The target is a resolvase from Ligilactobacillus equi, possibly a single domain of it.

Target sequence: MLKPKEVSQILDVSVKTLQRWDAKGILVAQRTGHNRRFYSQDQIDKFLQNNSERLEIVSLKGLTSRQQAIIKDLLTDFRKANQVTR

Starting nanobody, numbered sequentially along the chain: QVQLVESGGGLVQAGGSLRLSCAASGSISRFNNMGWYRQAPGKQREVVATSNSRGDTSYADSVKGRFTISRDNDKNTVDLQMNNLKPEDTADYYCRAIRRPLPLPYSYYWGQGTQVTVSS

Modelled complex:
């Protein structure tokens, strides 16, 4: 049984975001007999599976070796820019 | 590609201590969350302890006061100091790392696990 504070730390979102996701059906919380939100580990694992990075495959057929290299460098730069930690 | 490598498991007598270590390779960025999970035979996997990139920590009630999670964001490592071990702590222990590279969805990774056995 995971409390909202624990889930917020695991998923790196605020408790307010978890409340909003519950209301919208994105990640529906379970309720105790005292109407407090909780989550199962299975729910969090399934949420991560359903909201993980998707493998996208794009063919580079028809591009020159130089064009392919430029695309690969650009992808590398974008991925590094997106991975900045706080 | 990211790989998580656990170490430090083994056999220990009740009341003893072990230190688990998890090192992430193949990534130059930090993870939003790293943590330790465990699974005993015939039971569901449960969270033991987690640490986010801001230094917030969380512990399962069954391990509070006995286990301490520590994280080195520069080395992308997470350690679990386990003190006053009990037979009920016997399980396979897994490291997990989670990253959310906005605007992209989550990336998450599991280690292969390390066995901890606590004899009475």
């Amino acid at each position: 049984m995971l409390k909202p504070k624990e889930v917020s730390q695991i998923l790196d979102v605020s408790v307010k975001t978890l409340q909003r996701w519950d209301a919208k059906g994105i990640l529906v919380a379970q309720r105790t007999g005292h109407n407090r939100r909780f989550y199962s580990q299975d729910q969090i694992d399934k949420f991560l599976q359903n909201n993980s990075e998707r493998l996208e495959i794009v063919s580079l057929k028809g591009l020159t070796s130089r064009q392919q290299a430029i695309i690969k460098d650009l992808l590398t730069d974008f991925r590094k820019a997106n991975q900045v930690t706080r | 590609q990211v790989q998580l490598v656990e170490s430090g498991g083994g056999l220990v007598q009740a009341g003893g201590s072990l230190r688990l270590s998890c090192a992430a390779s193949g990534s130059i960025s930090r993870f939003n969350n790293m943590g330790w999970y465990r699974q005993a035979p015939g039971k569901q996997r449960e969270v033991v302890a987690t640490s986010n990139s801001r230094g917030d920590t969380s512990y399962a009630d069954s391990v509070k006061g006995r286990f301490t999670i520590s994280r080195d964001n520069d080395k992308n490592t997470v350690d679990l100091q386990m003190n006053n071990l009990k037979p009920e702590d016997t399980a396979d222990y897994y490291c997990r790392a989670i990253r959310r590279p906005l605007p992209l969805p989550y990336s998450y990774y599991w280690g292969q696990g390390t066995q901890v056995t606590v004899s009475s």

All structures and binding effects described here are computed, not measured.

The first round puts asparagine in place of the binder's Asp56 (CDR2) and phenylalanine in place of Tyr106 (CDR3). The calculation disfavors the pair. Asp56 only grazes the target's Gln9, whereas Tyr106 lies against its Leu11, Phe47 and Leu48 and hydrogen-bonds to the Leu11 backbone. The variant has no reliable placement. Losing the tyrosine hydroxyl is a plausible cause, though that change is not isolated.

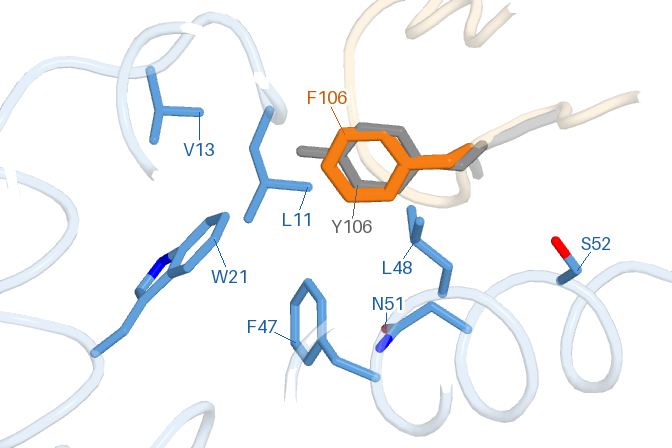
Phenylalanine replacing Tyr106 near the target's Leu11, Phe47 and Leu48, with the old side chain gray, the new one orange and target residues blue. The close-ups each come from a single predicted structure, whose polar contacts are dashed; the text follows the consensus of the predictions, so the two can differ.

Asparagine in place of Arg96, in CDR3, is disfavored. The arginine forms a salt bridge with the target's Asp45, and without it the model finds no dependable pose. A short, neutral amide probably lacks both the reach and the charge for this partner.

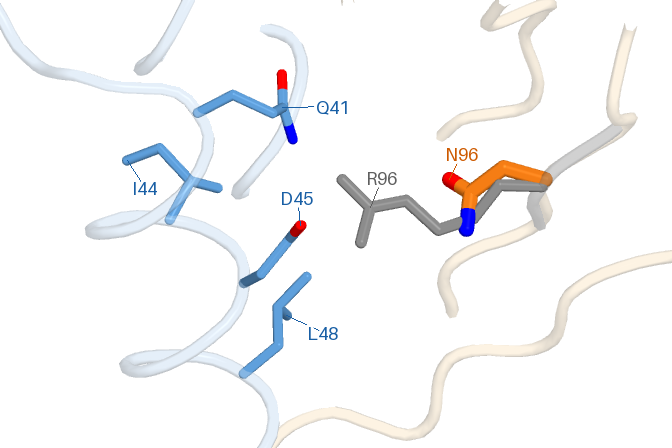
Asparagine replacing Arg96, overlaid on the earlier pose, near the target's Gln41 and Asp45.

Leucine in place of Pro105, also in CDR3, is favored and gives a new lead. Both residues rest against the target's Ser52 and Glu53, but the neighboring binder residue Leu104 now meets the target's Trp21. Removing proline's backbone constraint may let the loop settle onto this aromatic surface.

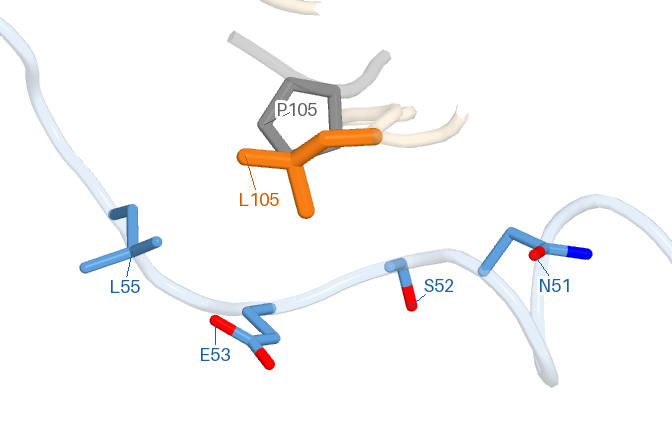
Leucine replacing Pro105 beside the target's Ser52 and Glu53.

Alanine in place of Ser58 (CDR2), with glutamate in place of Arg99 (CDR3), leaves the prediction about level, so the current lead stays. Ser58 only brushes the target's Glu6 and Gln9, and alanine only Gln9. Neither residue at 99 has a lasting contact, so there seems little to lose.

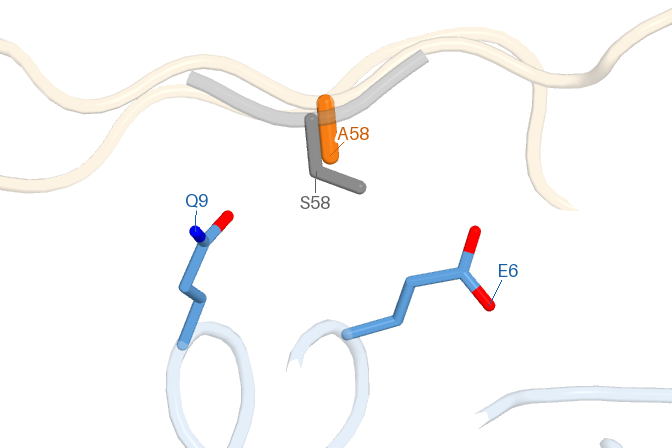
Alanine replacing Ser58 near the target's Glu6 and Gln9.

The next round combines glycine in place of Arg100 with tryptophan in place of Tyr108, both in CDR3. The calculation strongly disfavors it. In the current lead, Arg100 hydrogen-bonds to the backbone of the target's Asp12, and Tyr108 covers its Leu48, Gln49 and Ser52. No trustworthy pose emerges. Glycine may loosen the loop, or tryptophan may crowd the surface.

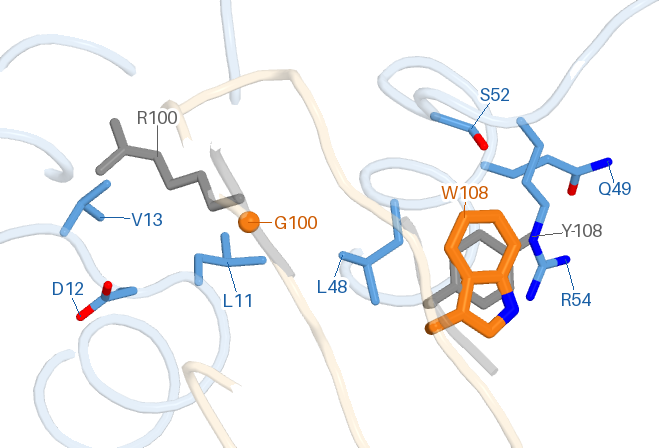
Glycine replacing Arg100 and tryptophan replacing Tyr108, with the target's Asp12, Leu48, Gln49 and Ser52.

Glycine in place of Thr50, in CDR2, is disfavored. Threonine sits against the target's Ile10, while glycine just skims Gln9. Having no side chain, it probably leaves a gap at this edge of the interface.

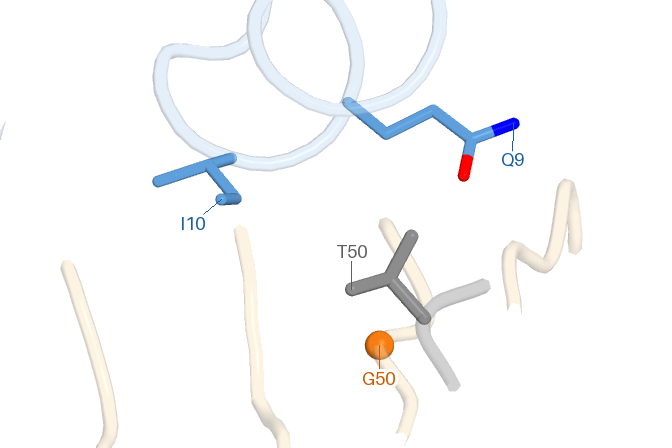
Glycine replacing Thr50 near the target's Gln9 and Ile10.

Isoleucine in place of Ser58, together with alanine in place of Tyr108, is favored, and both pass into the current lead. Isoleucine fits against the target's Glu6, Gln9 and Ile10, offering nonpolar surface that serine lacks. Alanine keeps only the Leu48 contact. The binder's Asn33 and Thr50 gain hydrogen bonds to Gln9, while its framework Val47 leaves the target's Leu2. The new contacts point toward isoleucine, but the credit cannot be separated.

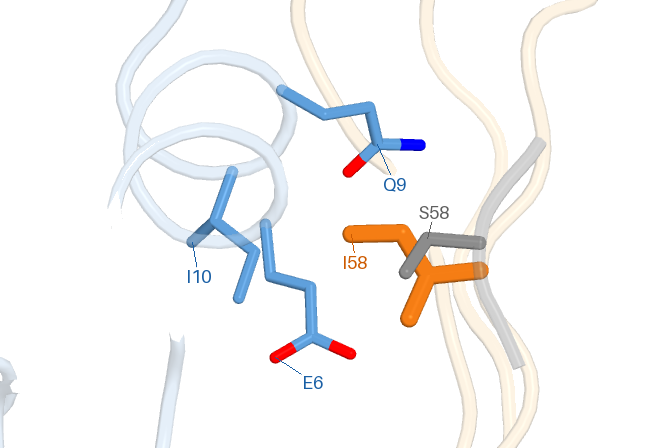
Isoleucine replacing Ser58 beside the target's Glu6, Gln9 and Ile10.

The calculation disfavors valine in place of Asn33, in CDR1. Asparagine hydrogen-bonds to the target's Gln9, including its backbone, and touches Ile10. Valine's side chain cannot form such bonds and hardly reaches either residue. The binder's Thr50 and Asn52 also lose their hold on Gln9, suggesting that the amide supports its neighbors.

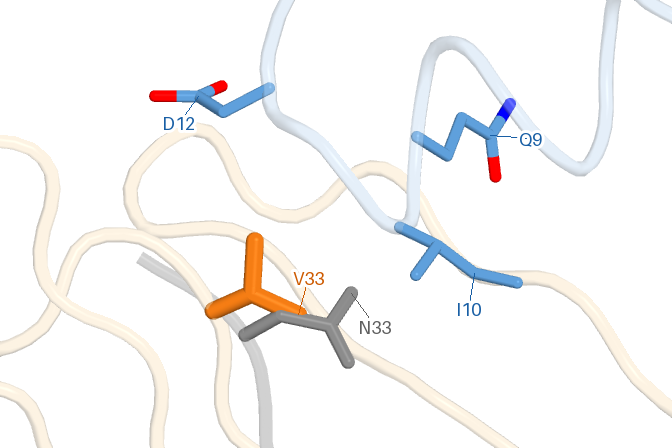
Valine replacing Asn33 near the target's Gln9, Ile10 and Asp12.

Three CDR3 mutations come together: tyrosine in place of Arg100, valine in place of Leu104 and glutamine in place of Tyr106. The set is strongly disfavored. The original residues engage the target's Asp12 backbone, Trp21 and the hydrophobic patch around Leu11, respectively. With all of them altered, the pose is uncertain and no single mutation can be blamed.

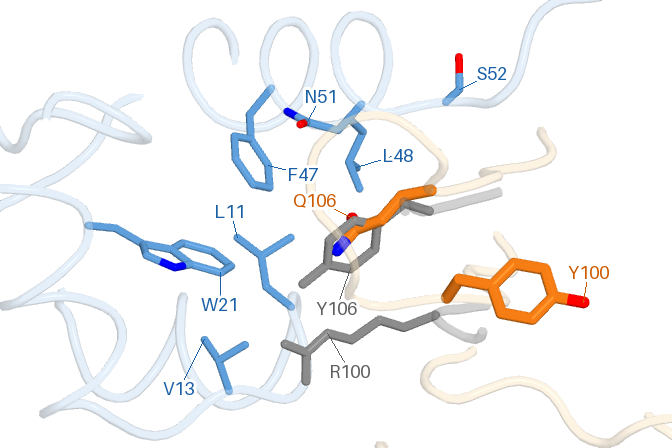
Glutamine replacing Tyr106 and tyrosine replacing Arg100, overlaid on the earlier pose, with the target's Leu11, Trp21 and Phe47.

Aspartate in place of Arg54 (CDR2), with methionine in place of Leu105, makes little computed difference and is not kept. Position 54 trades a salt bridge with the target's Asp12 for one with its Arg86, so either charge can find a partner. Methionine retains Glu53 but not Ser52. The binder's Leu102 reaches the target's Asn82 while hydrogen bonds to Gln9 are lost, and these changes may cancel.

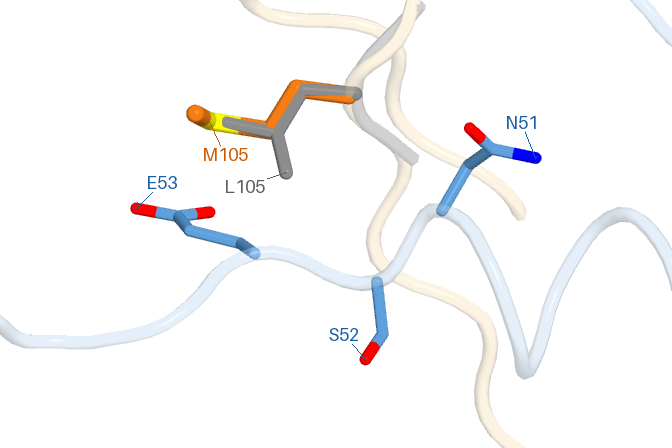
Methionine replacing Leu105 near the target's Ser52 and Glu53, with the earlier binder overlaid on the new pose.

Leucine in place of Tyr106 is strongly disfavored. The tyrosine's packing against the target's Leu11, Phe47 and Leu48 gives way to an unresolved pose. Hydrophobicity alone seems insufficient: leucine has neither the broad ring nor a hydroxyl for the Leu11 backbone.

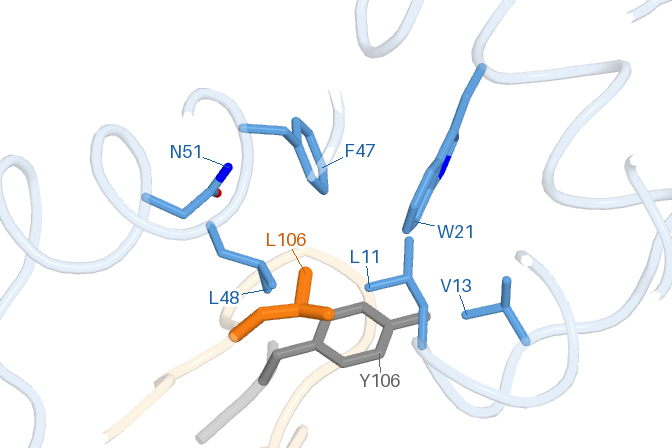
Leucine replacing Tyr106 among the target's Leu11, Trp21, Phe47 and Leu48.

With aspartate in place of Asn33 and asparagine in place of Arg54, the design is strongly disfavored. No convincing pose remains. Aspartate lacks the donor group that Asn33 can offer the target's Gln9, and it brings negative charge near Asp12 just as Arg54's salt bridge there disappears. Since position 54 has already tolerated a change, position 33 is the likelier cause.

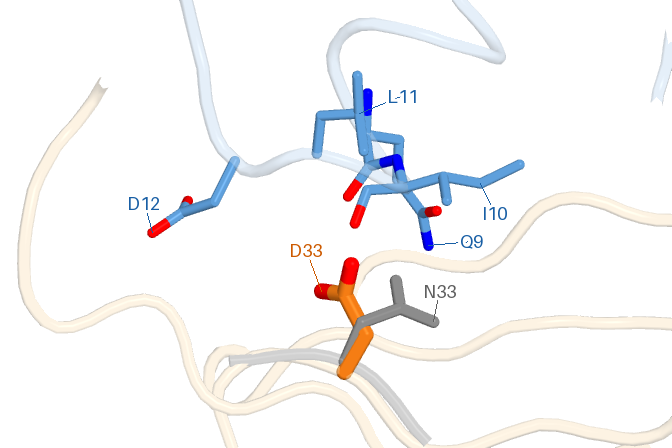
Aspartate replacing Asn33, overlaid on the earlier pose, near the target's Gln9 and Asp12.

Another round puts phenylalanine in place of Asn52 and glycine in place of Asp56, both in CDR2, and arginine in place of Tyr106. The calculation strongly disfavors the combination. Asn52 rests on the target's Gln9, and the Asp56 backbone hydrogen-bonds to it. The variant cannot be placed reliably. Arginine seems a poor match for the tyrosine's hydrophobic site, although the other mutations may contribute.

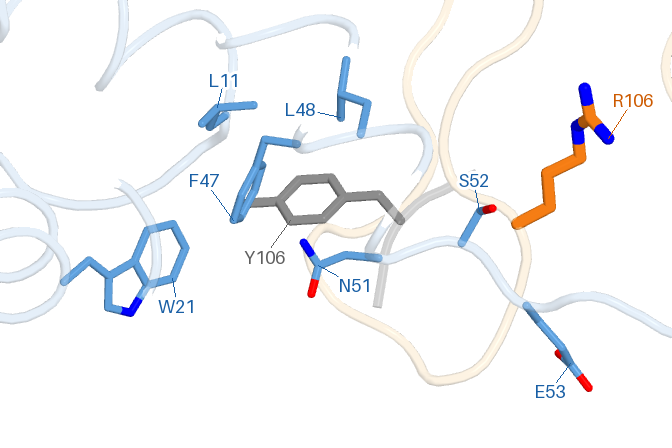
Arginine replacing Tyr106, overlaid on the earlier pose, near the target's Leu11, Phe47 and Leu48.

Leucine in place of Thr50, with phenylalanine in place of Leu102 (CDR3), is disfavored. Leucine contacts the target's Ile10 but gives up threonine's hydrogen bonds to Gln9, and the binder's Ile58 shifts from Ile10 toward Lys5. Position 102 has no stable contact either way. Alongside the glycine result, this suggests that position 50 suits a modest, polar side chain.

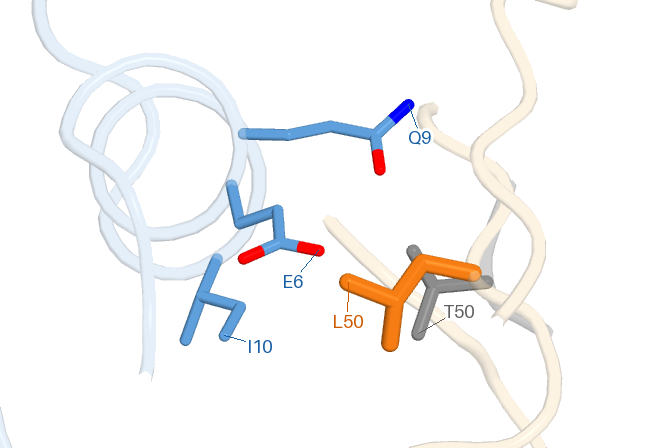
Leucine replacing Thr50 near the target's Gln9 and Ile10, with the earlier binder overlaid on the new pose.

Methionine in place of Leu105, this time alone, is neither favored nor disfavored, and the current lead stands. It keeps the target's Glu53 and loses Ser52. The binder's Arg99 gains a salt bridge to Glu53 and its Pro103 meets the target's Gln83, without any clear predicted benefit.

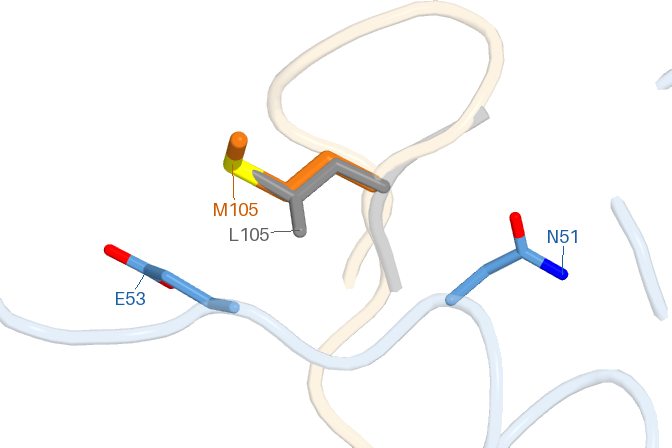
Methionine replacing Leu105 beside the target's Asn51 and Glu53, with the earlier binder overlaid on the new pose.

Alanine in place of Ser29 (CDR1), glycine in place of Leu102 and methionine in place of Leu105 are favored together, and all enter the current lead. Position 29 stays off the interface, glycine grazes the target's Asn82 and Val84, and methionine lies on Glu53. The binder's Arg99 again pairs with Glu53, and its Leu104 adds the target's Phe47. Against this, Asn33 and Thr50 lose the Gln9 hydrogen bonds they had gained, and Arg54 approaches the target's like-charged Arg86. Methionine alone was neutral, so glycine may help the loop adjust, though this is untested.

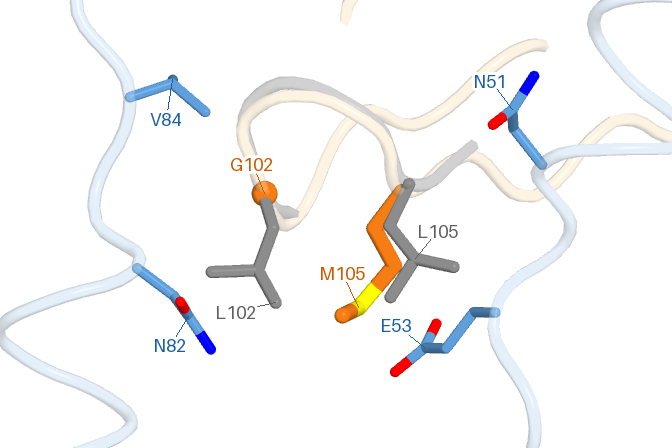
Glycine replacing Leu102 and methionine replacing Leu105 near the target's Glu53, Asn82 and Val84, with the earlier binder overlaid on the new pose.

Glutamine in place of Arg54 leaves the calculation essentially unchanged and is not adopted. Arginine touches the target's Arg86 despite their shared charge, while glutamine has no persistent contact. Relief from repulsion may offset the lost packing.

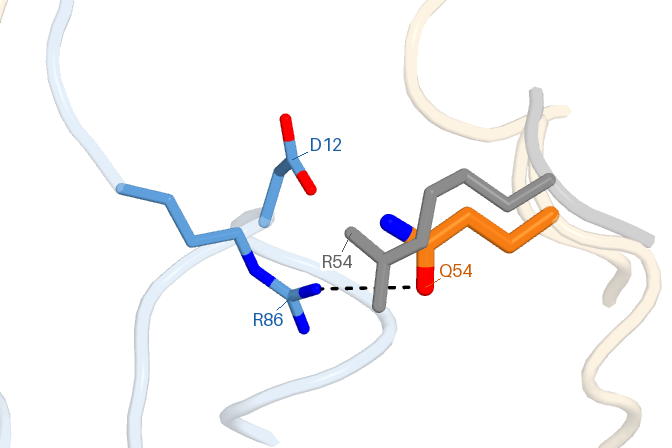
Glutamine replacing Arg54 near the target's Asp12 and Arg86.

The best design carries Ala29, Ile58, Gly102, Met105 and Ala108. The calculation strongly favors it over the start and models its interface with confidence.

Final sequence: QVQLVESGGGLVQAGGSLRLSCAASGSIARFNNMGWYRQAPGKQREVVATSNSRGDTIYADSVKGRFTISRDNDKNTVDLQMNNLKPEDTADYYCRAIRRPGPLMYSAYWGQGTQVTVSS

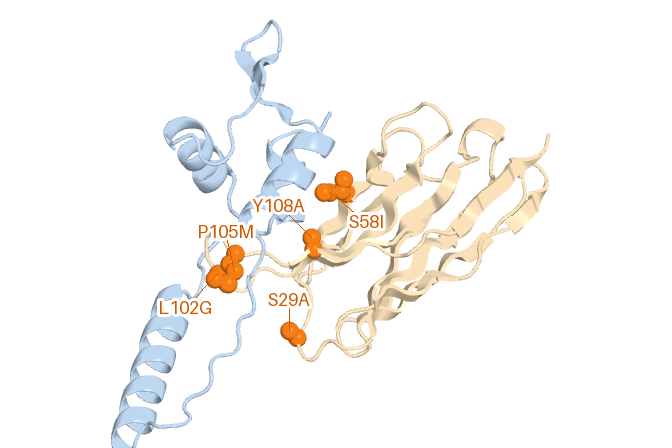
The final complex, with the target pale blue, the binder pale orange and side chains that differ from the start as orange spheres.

The predictions favor a binder that covers the target's hydrophobic surface while satisfying the polar groups around it. Tyrosine at binder position 106 is central, packing against the target's Leu11, Phe47 and Leu48 and bonding to the Leu11 backbone. Every variant lacking it fares worse. The binder's Leu104 extends this coverage to Trp21, Ile26 and Phe47, and its Ile98 and Ala108 meet Leu48. Leucine or methionine is preferred to proline at 105.

Along the target's Glu6, Gln9 and Ile10, the preferred binder residues are asparagine at 33, threonine at 50 and, on evidence from a paired mutation, isoleucine at 58. The target's Asp45 calls for a long positive side chain, Arg96. In the final model, the binder's Arg99 also pairs with Glu53, and its Asn32 and Arg100 hydrogen-bond to Asp12. Position 54 is comparatively permissive. The predictions argue against replacing Tyr106, trading Arg96 for a short neutral residue, or removing the hydrogen-bonding side chains at 33 and 50.